Target, the ribonuclease VapC from Haloarculaceae (possibly a single domain of it): MILDACFLIDLLEGDDAAVAKLDEISDDLLVVPTLVYTEVAVGIDPETAAGKRFEEIMDGIPLAPYDGEATRHAVDVQRDLQSRGERIGAVDAMIAGIALARGEPIVTRNAGEFARTPVRVSPY

Starting binder, a 120-residue nanobody: DVQLVESGGGLVQPGGSLRLSCAASGDTISSFNVGWYRQAPGKQRELVATILSGGSTYYADSVKGRFTISRDNAKNTVYLQMNSLRPEDTAVYYCNAHEYEGNIDTADYWGQGTLVTVSS

Computed backbone of the complex, before any changes:
């Protein structure tokens, strides 16, 4: 299960749907893309309560790299979408690339961003 | 409720060909994105190919130019034509059908798998 940035942010904020989703998927292998970690962590002061909660959430969750295989998938996905006038955000295309490289679904509240990609989604 | 049944697996020599079928029953899968995944012993499951409901196709780098995914909505079936098979293609091949069900949930169905062995 690939966790996206909106899911991590919603968990940090105690969102009921995100917390319920985490309980639902607790027996799955969870990973966070490296670029998702960067996106979320940049907005958090590590010396605050929010920063400490983020560290607690991330404890024990492996980071998924944006490697060469993920990159090739991301290029193919975005190129296909562009040909239909349906381009998505660059970060979403990269997350899609990681998910395709791993054959895993993305946990997201933004299922519509991935609807026209080969990526499977697990919405909350 | 959708059931997926894979068929067409078997033993084949390197350089050979096989055609896998994923037949759906219980409901139509024309609105589903249908994918082939494979899992070799001791490895993680990986995406092989996907055909979207709109007809666009997508392939893993390892199979591009050798494998072709196609859909026959009249037969409610998706195919994987596998050419120029290699020993590293040896795996159990699974069919997956995935669809949005509005804004709340998605439908996600898996077959039982079909074994492909590429060996002399």
């Amino acid at each position: 299960m690939i966790l996206d940035a909106c899911f991590l942010i919603d968990l940090l904020e105690g969102d009921d749907a995100a917390v319920a989703k985490l309980d639902e998927i607790s027996d799955d292998l969870l990973v966070v893309p490296t670029l998702v970690y960067t996106e979320v962590a940049v907005g958090i002061d590590p010396e605050t309560a929010a920063g400490k909660r983020f560290e607690e959430i991330m404890d024990g969750i492996p980071l998924a790299p944006y490697d060469g295989e993920a990159t090739r998938h991301a290029v193919d996905v975005q190129r296909d979408l562009q040909s239909r006038g349906e381009r998505i955000g660059a970060v979403d295309a990269m997350i899609a690339g990681i998910a395709l490289a791993r054959g895993e679904p993305i946990v997201t509240r933004n299922a519509g961003e991935f609807a026209r990609t080969p990526v499977r989604v697990s919405p909350y | 409720d959708v059931q997926l049944v894979e068929s067409g697996g078997g033993l084949v020599q390197p350089g050979g060909s096989l055609r896998l079928s994923c037949a759906a029953s219980g409901d139509t899968i024309s609105s589903f994105n249908v994918g082939w995944y494979r899992q070799a012993p001791g490895k993680q499951r990986e995406l092989v190919a996907t055909i979207l409901s709109g007809g666009s196709t997508y392939y893993a780098d390892s199979v591009k130019g050798r494998f072709t995914i196609s859909r026959d909505n009249a037969k409610n079936t998706v195919y994987l034509q596998m050419n120029s098979l290699r020993p590293e293609d040896t795996a159990v091949y699974y069919c997956n059908a995935h669809e949005y069900e509005g804004n709340i949930d998605t439908a996600d169905y898996w077959g039982q798998g079909t074994l492909v062995t590429v060996s002399s």

Residues are numbered sequentially along each chain, without an antibody numbering scheme. All structures and effects described here are model predictions, and none has been checked by experiment.

The site on the target combines a charged helical face (R72, D76, D80, R84) with the C-terminal stretch from A111 to Y124, which runs from a helix through a loop into a strand. The nanobody's CDR2 lies against the helical face and target P118, its CDR3 follows the strand around V121, and framework residues meet R72, D76 and R120. Each candidate is compared with the reference, the best design so far, which is initially the starting nanobody.

## Candidate 1: H98R

H98R, in CDR3, is predicted to weaken binding sharply. The histidine packs against target R120 and hydrogen-bonds to the backbone of V121, whereas the arginine variant has no reliable pose. A long, positive side chain probably sits badly beside R120. The change is dropped.

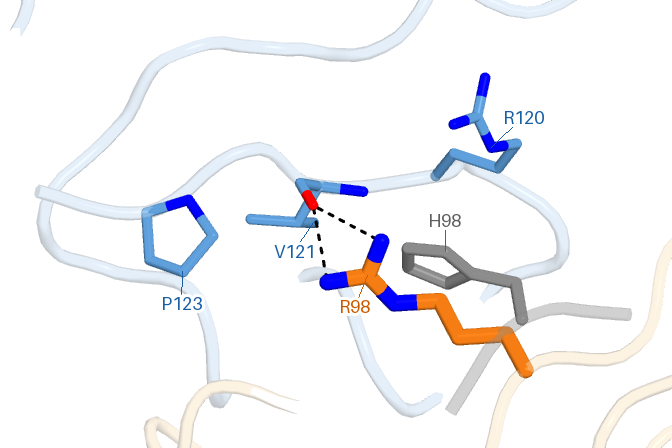
H98R beside target R120, V121 and P123, with the old side chain in gray, the new one in orange and target residues in blue. Here and below, any dashes link polar atoms that lie close in one sampled model; the discussion ignores those that don't recur across predictions.

## Candidate 2: T106Y

With T106Y, also in CDR3, the modelled interface is about as good as before. Tyrosine keeps threonine's hydrogen bond to the target's V121 backbone and extends its packing from P123 to V121 and S122, while binder Y58 stops packing on target H73. The extra bulk brings no net gain, so threonine stays.

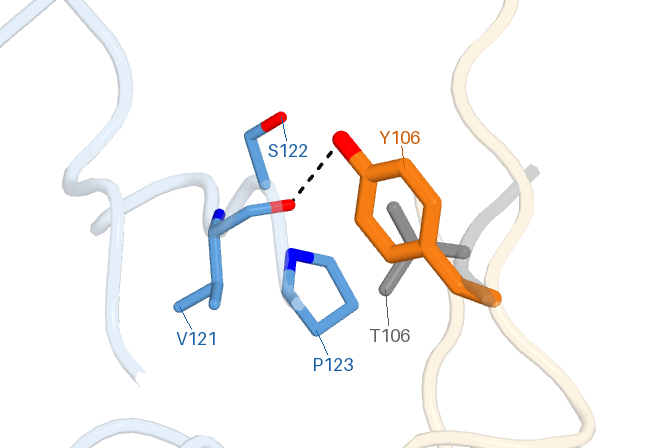
T106Y with target V121, S122 and P123.

## Candidate 3: N33K

N33K, in CDR1, is expected to enhance affinity. Asparagine only grazes target A115 and T117. Lysine lies against P118 and hydrogen-bonds to the backbone of F114, A115, T117 and V119. Its ammonium group likely suits the carbonyl oxygens exposed where the helix ends.

Elsewhere, binder Y100 trades target A115 for P123, binder I104 gains packing on Y124, and binder E46 is no longer near the like-charged target E69. This candidate becomes the reference.

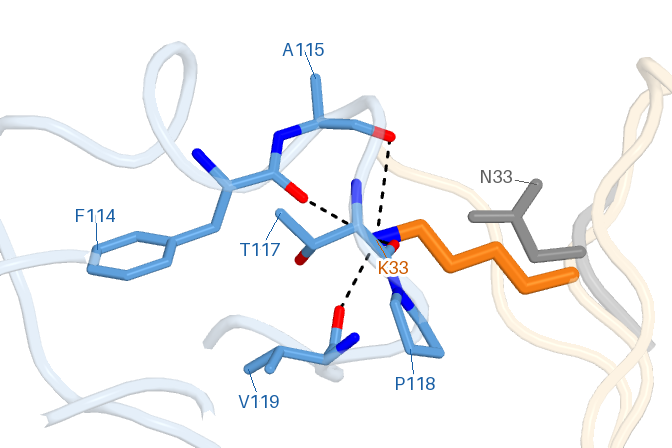
N33K with target F114, A115, T117, P118 and V119.

## Candidate 4: H98Q

The modelled interface deteriorates with H98Q. Glutamine retains the contact with target R120 and the hydrogen bond to the V121 backbone, but loses histidine's packing on V121. Binder Y37, Y100 and I104 lose contact with target G103, P123 and Y124 respectively, although Y100 regains A115. The flat ring seems to offer a fit that hydrogen bonding alone cannot replace, and histidine stays.

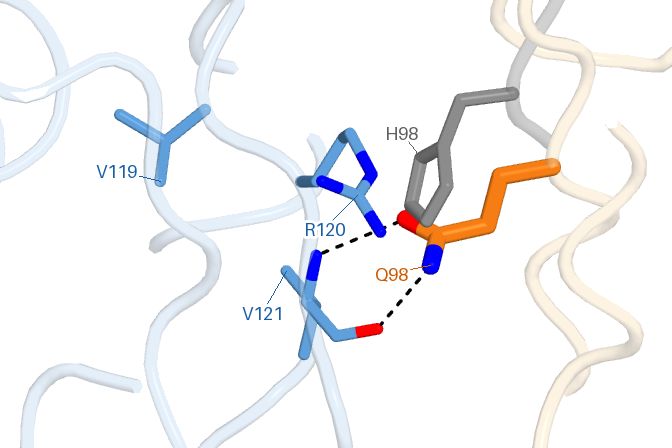
H98Q with target V119, R120 and V121.

## Candidate 5: Y100F

Y100F, in CDR3, is expected to reduce affinity. Both rings pack against target A111, V121 and P123, and the only contact lost is between binder I104 and target Y124. The hydroxyl has no evident partner on the target, so the contacts leave its value unexplained. Tyrosine is kept.

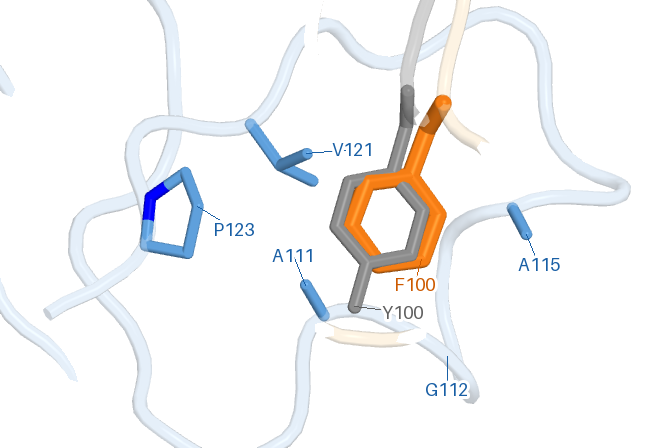
Y100F with target A111, G112, A115, V121 and P123.

## Candidate 6: N103M

N103M makes the modelled interface deteriorate severely and is discarded. This CDR3 asparagine hardly reaches target P123, yet methionine leaves the complex without a dependable pose. So faint a contact cannot explain the loss; asparagine may instead help shape the loop.

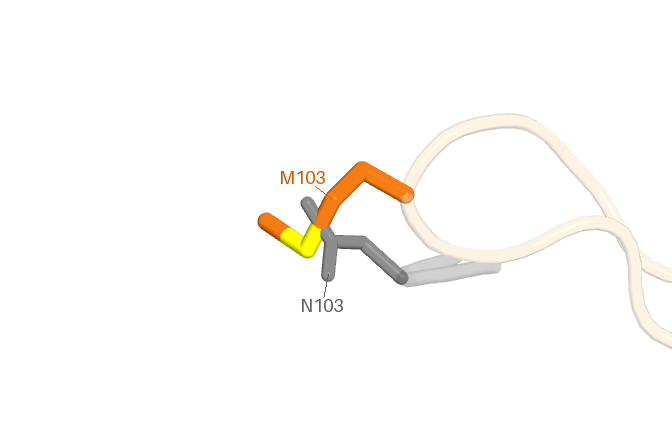
N103M, with no target residue close enough to be drawn.

## Candidate 7: H98R

H98R, this time alongside K33, is again predicted to weaken binding greatly. Histidine's contacts with target R120 and V121 give way to an uncertain pose. The lysine's hydrogen bonds evidently do not compensate, and the reference stands.

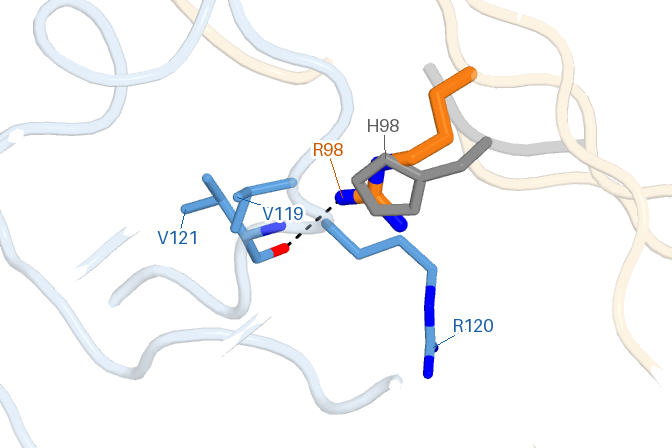
H98R with target V119, R120 and V121.

## Candidate 8: L52G

L52G, in CDR2, is expected to reduce affinity substantially. Leucine rests on target T117 and P118, and with glycine no convincing pose emerges. Removing the side chain presumably uncovers this nonpolar contact and may also loosen the loop. Leucine remains.

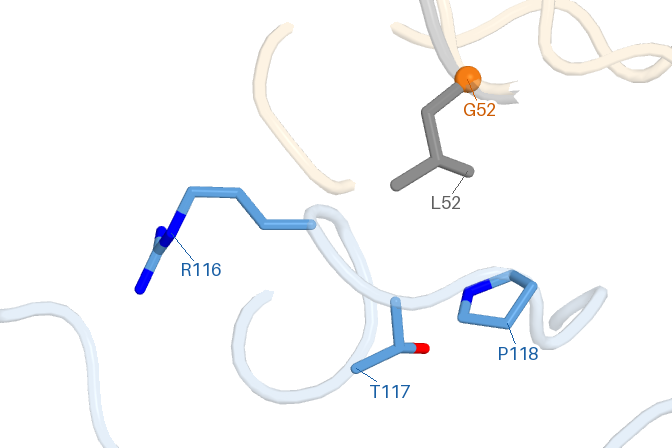
L52G laid onto the reference pose, with target R116, T117 and P118.

## Candidate 9: H98D

With H98D, the modelled interface deteriorates markedly. An acid might seem a natural partner for target R120, but the variant has no settled pose. Aspartate may be too short to replace histidine's packing and its bond to the target's V121 backbone. With positive, neutral and negative replacements all faring worse, shape seems to matter more than charge, and H98 is retained.

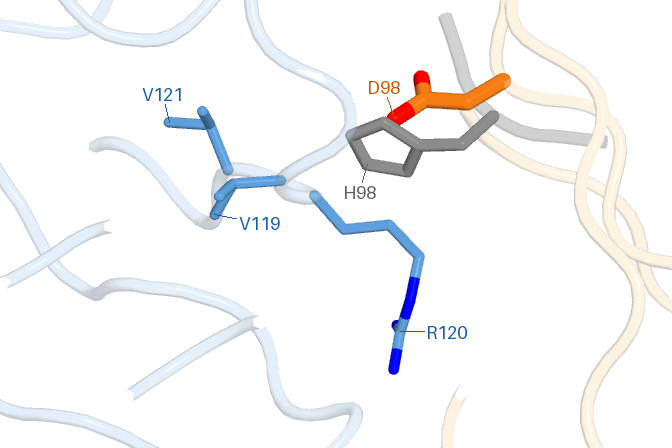
H98D with target V119, R120 and V121.

## Candidate 10: S56E

A large loss of predicted affinity follows S56E, in CDR2. Serine hydrogen-bonds to target R84, while the glutamate variant cannot be placed reliably. Glutamate could in principle pair with that arginine, but its length and the nearby target D80 may work against it. The change is not kept.

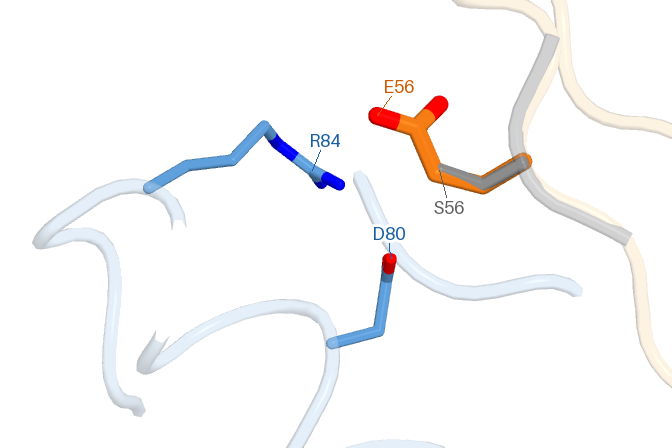
S56E laid onto the reference pose, with target D80 and R84.

## Candidate 11: N96Y

N96Y, at the base of CDR3, is predicted to weaken binding. Tyrosine turns a glancing contact with target R120 into real packing. Binder L52 also gains target R116, and binder T106 a hydrogen bond to the V121 backbone, while I104 loses target Y124. The added contacts do not translate into a better design, and asparagine stays.

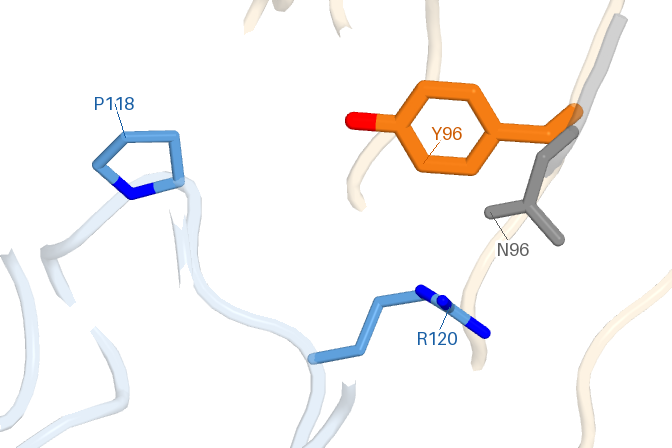
N96Y with target P118 and R120.

## Candidate 12: I104E

The modelled interface improves with I104E, in CDR3. Isoleucine packs on target Y124, whereas glutamate only brushes P123, and binder Y100 picks up target G112. No new salt bridge accounts for the gain; a polar residue may simply suit this edge of the site. The candidate is the new reference.

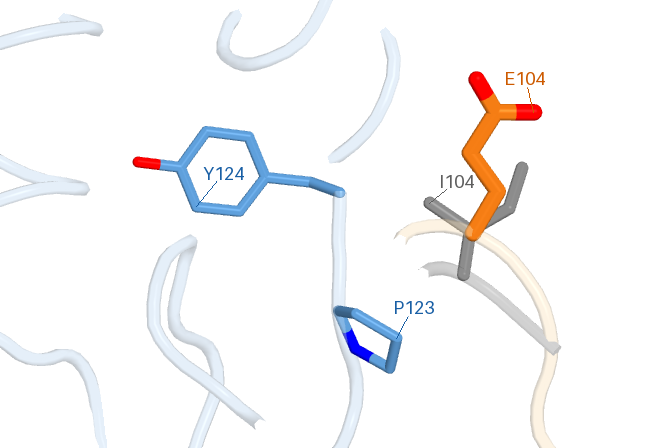
I104E with target P123 and Y124.

## Candidate 13: L52E

L52E is predicted to weaken binding drastically and is set aside. Leucine's packing on target T117 and P118 is replaced by no trustworthy pose. A carboxylate is probably costly to bury against proline, even with target R116 nearby.

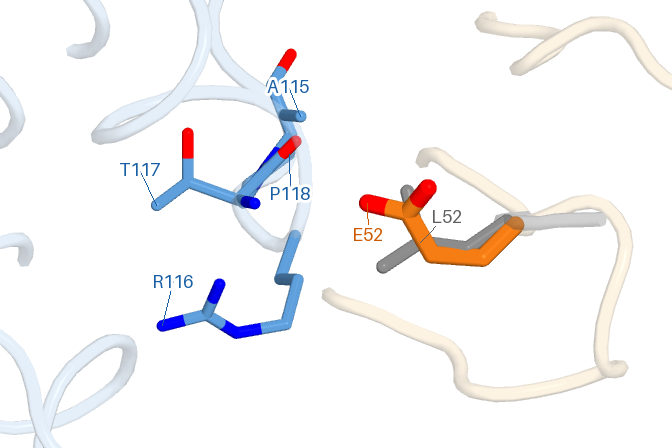
L52E laid onto the reference pose, with target A115, R116, T117 and P118.

## Candidate 14: G54S

G54S, in CDR2, is expected to enhance affinity. Glycine has no persistent target contact, and serine only skims target R84, while binder D108 loses its salt bridge to target R120. These contacts do not explain the gain, though serine may steady the loop by restricting its backbone. The reference now includes S54.

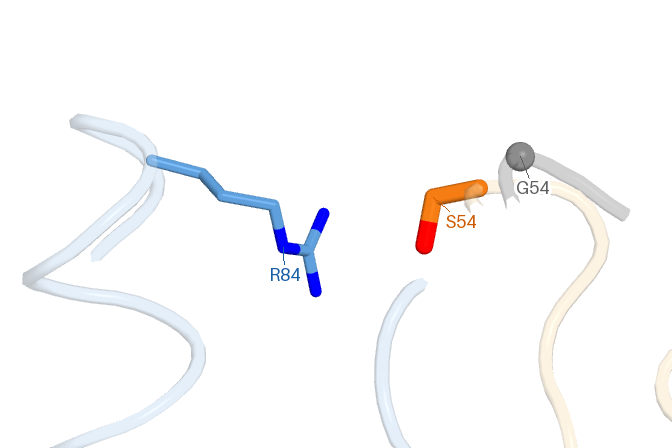
G54S with target R84.

## Candidate 15: L52H

L52H causes a steep deterioration of the modelled interface. Histidine yields no credible pose in place of leucine's fit against target T117 and P118. Together with the glycine and glutamate results, this suggests a need for nonpolar bulk, so leucine is kept.

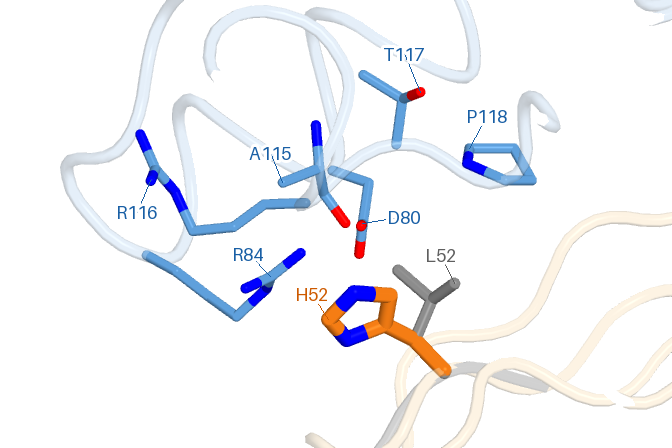
L52H laid onto the reference pose, with target D80, R84, A115, R116, T117 and P118.

## Candidate 16: Y58F

Y58F, in CDR2, is predicted to strengthen binding. In the reference, tyrosine packs on target D76 and P118 but no longer makes its original hydrogen bond to H73. Phenylalanine keeps that packing and adds V77 and D80, although binder S56 loses its bond to target R84. Shedding an unpaired hydroxyl plausibly lets the ring settle closer to the helix. The change is carried forward.

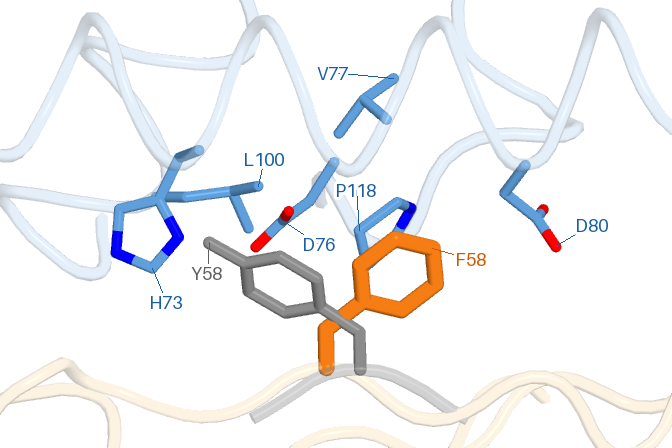
Y58F with target H73, D76, V77, D80, L100 and P118.

## Candidate 17: D108Q

D108Q, in CDR3, is expected to reduce affinity greatly. Aspartate now only just touches target R120, yet the glutamine variant finds no well-defined pose. Its negative charge may still matter near the arginine, or it may support the loop; the contacts do not say which. Aspartate stays.

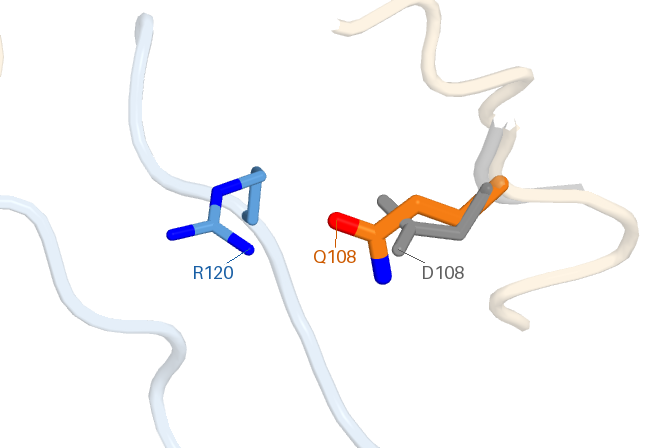
D108Q laid onto the reference pose, with target R120.

## Candidate 18: N96S

With N96S, the modelled interface deteriorates. Serine, like asparagine, scarcely contacts target R120. Binder D108 recovers its salt bridge to R120, but binder E104 and T106 lose the packing they have in the reference on target Y124 and V121. Since both a larger and a smaller residue fare worse, asparagine may help position CDR3. It is retained.

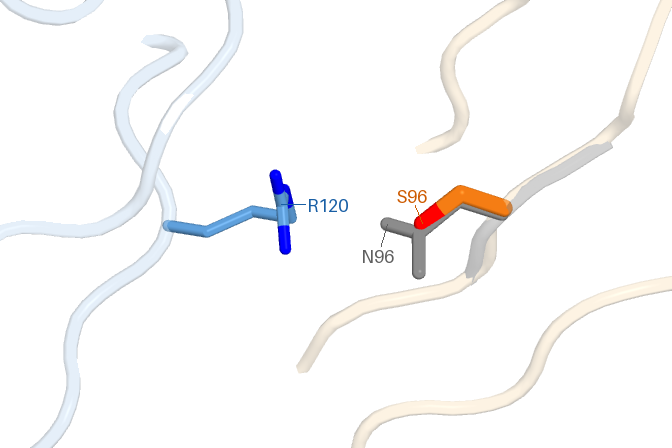
N96S with target R120.

## The resulting design

The best design overall is candidate 16, carrying N33K, G54S, Y58F and I104E: DVQLVESGGGLVQPGGSLRLSCAASGDTISSFKVGWYRQAPGKQRELVATILSSGSTFYADSVKGRFTISRDNAKNTVYLQMNSLRPEDTAVYYCNAHEYEGNEDTADYWGQGTLVTVSS

Its modelled interface is confidently placed and much improved over the start.

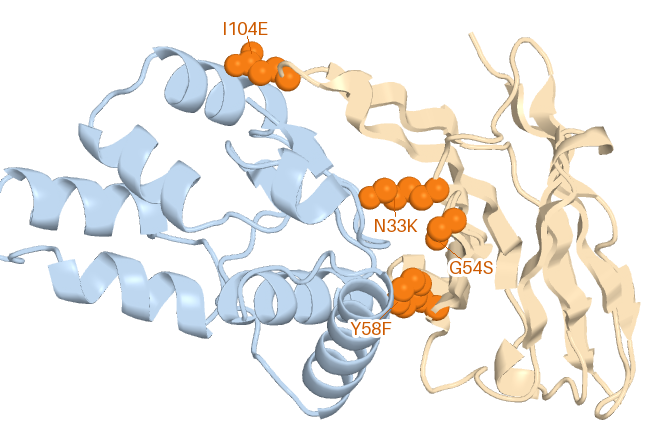
The final complex, with the target in pale blue, the binder in pale orange and side chains that differ from the start as orange spheres.

## What the predictions favor

The target's F114–V119 segment favors a lysine at binder position 33 to hydrogen-bond to its backbone. Around target P118, the predictions prefer nonpolar packing from L52 and from F58, which also rests on the neighboring helix. Along the target's R120–P123 stretch, they favor histidine at binder position 98 and tyrosine at 100, while position 106 accepts threonine or tyrosine.

The framework contributes too, although it was never varied: binder Y37 and W110 pack on target R120, and binder D61 and K64 form salt bridges with target R72 and D76. At the margins, the predictions prefer serine at binder positions 54 and 56 and glutamate at 104. In the final model, S56 hydrogen-bonds to target D80.

The predictions argue against glycine or polar residues at binder position 52, arginine, aspartate or glutamine at 98, and glutamate at 56. They also favor leaving binder N96, N103 and D108 alone despite their faint contacts. Neither a nearby opposite charge nor extra packing is enough on its own to predict stronger binding.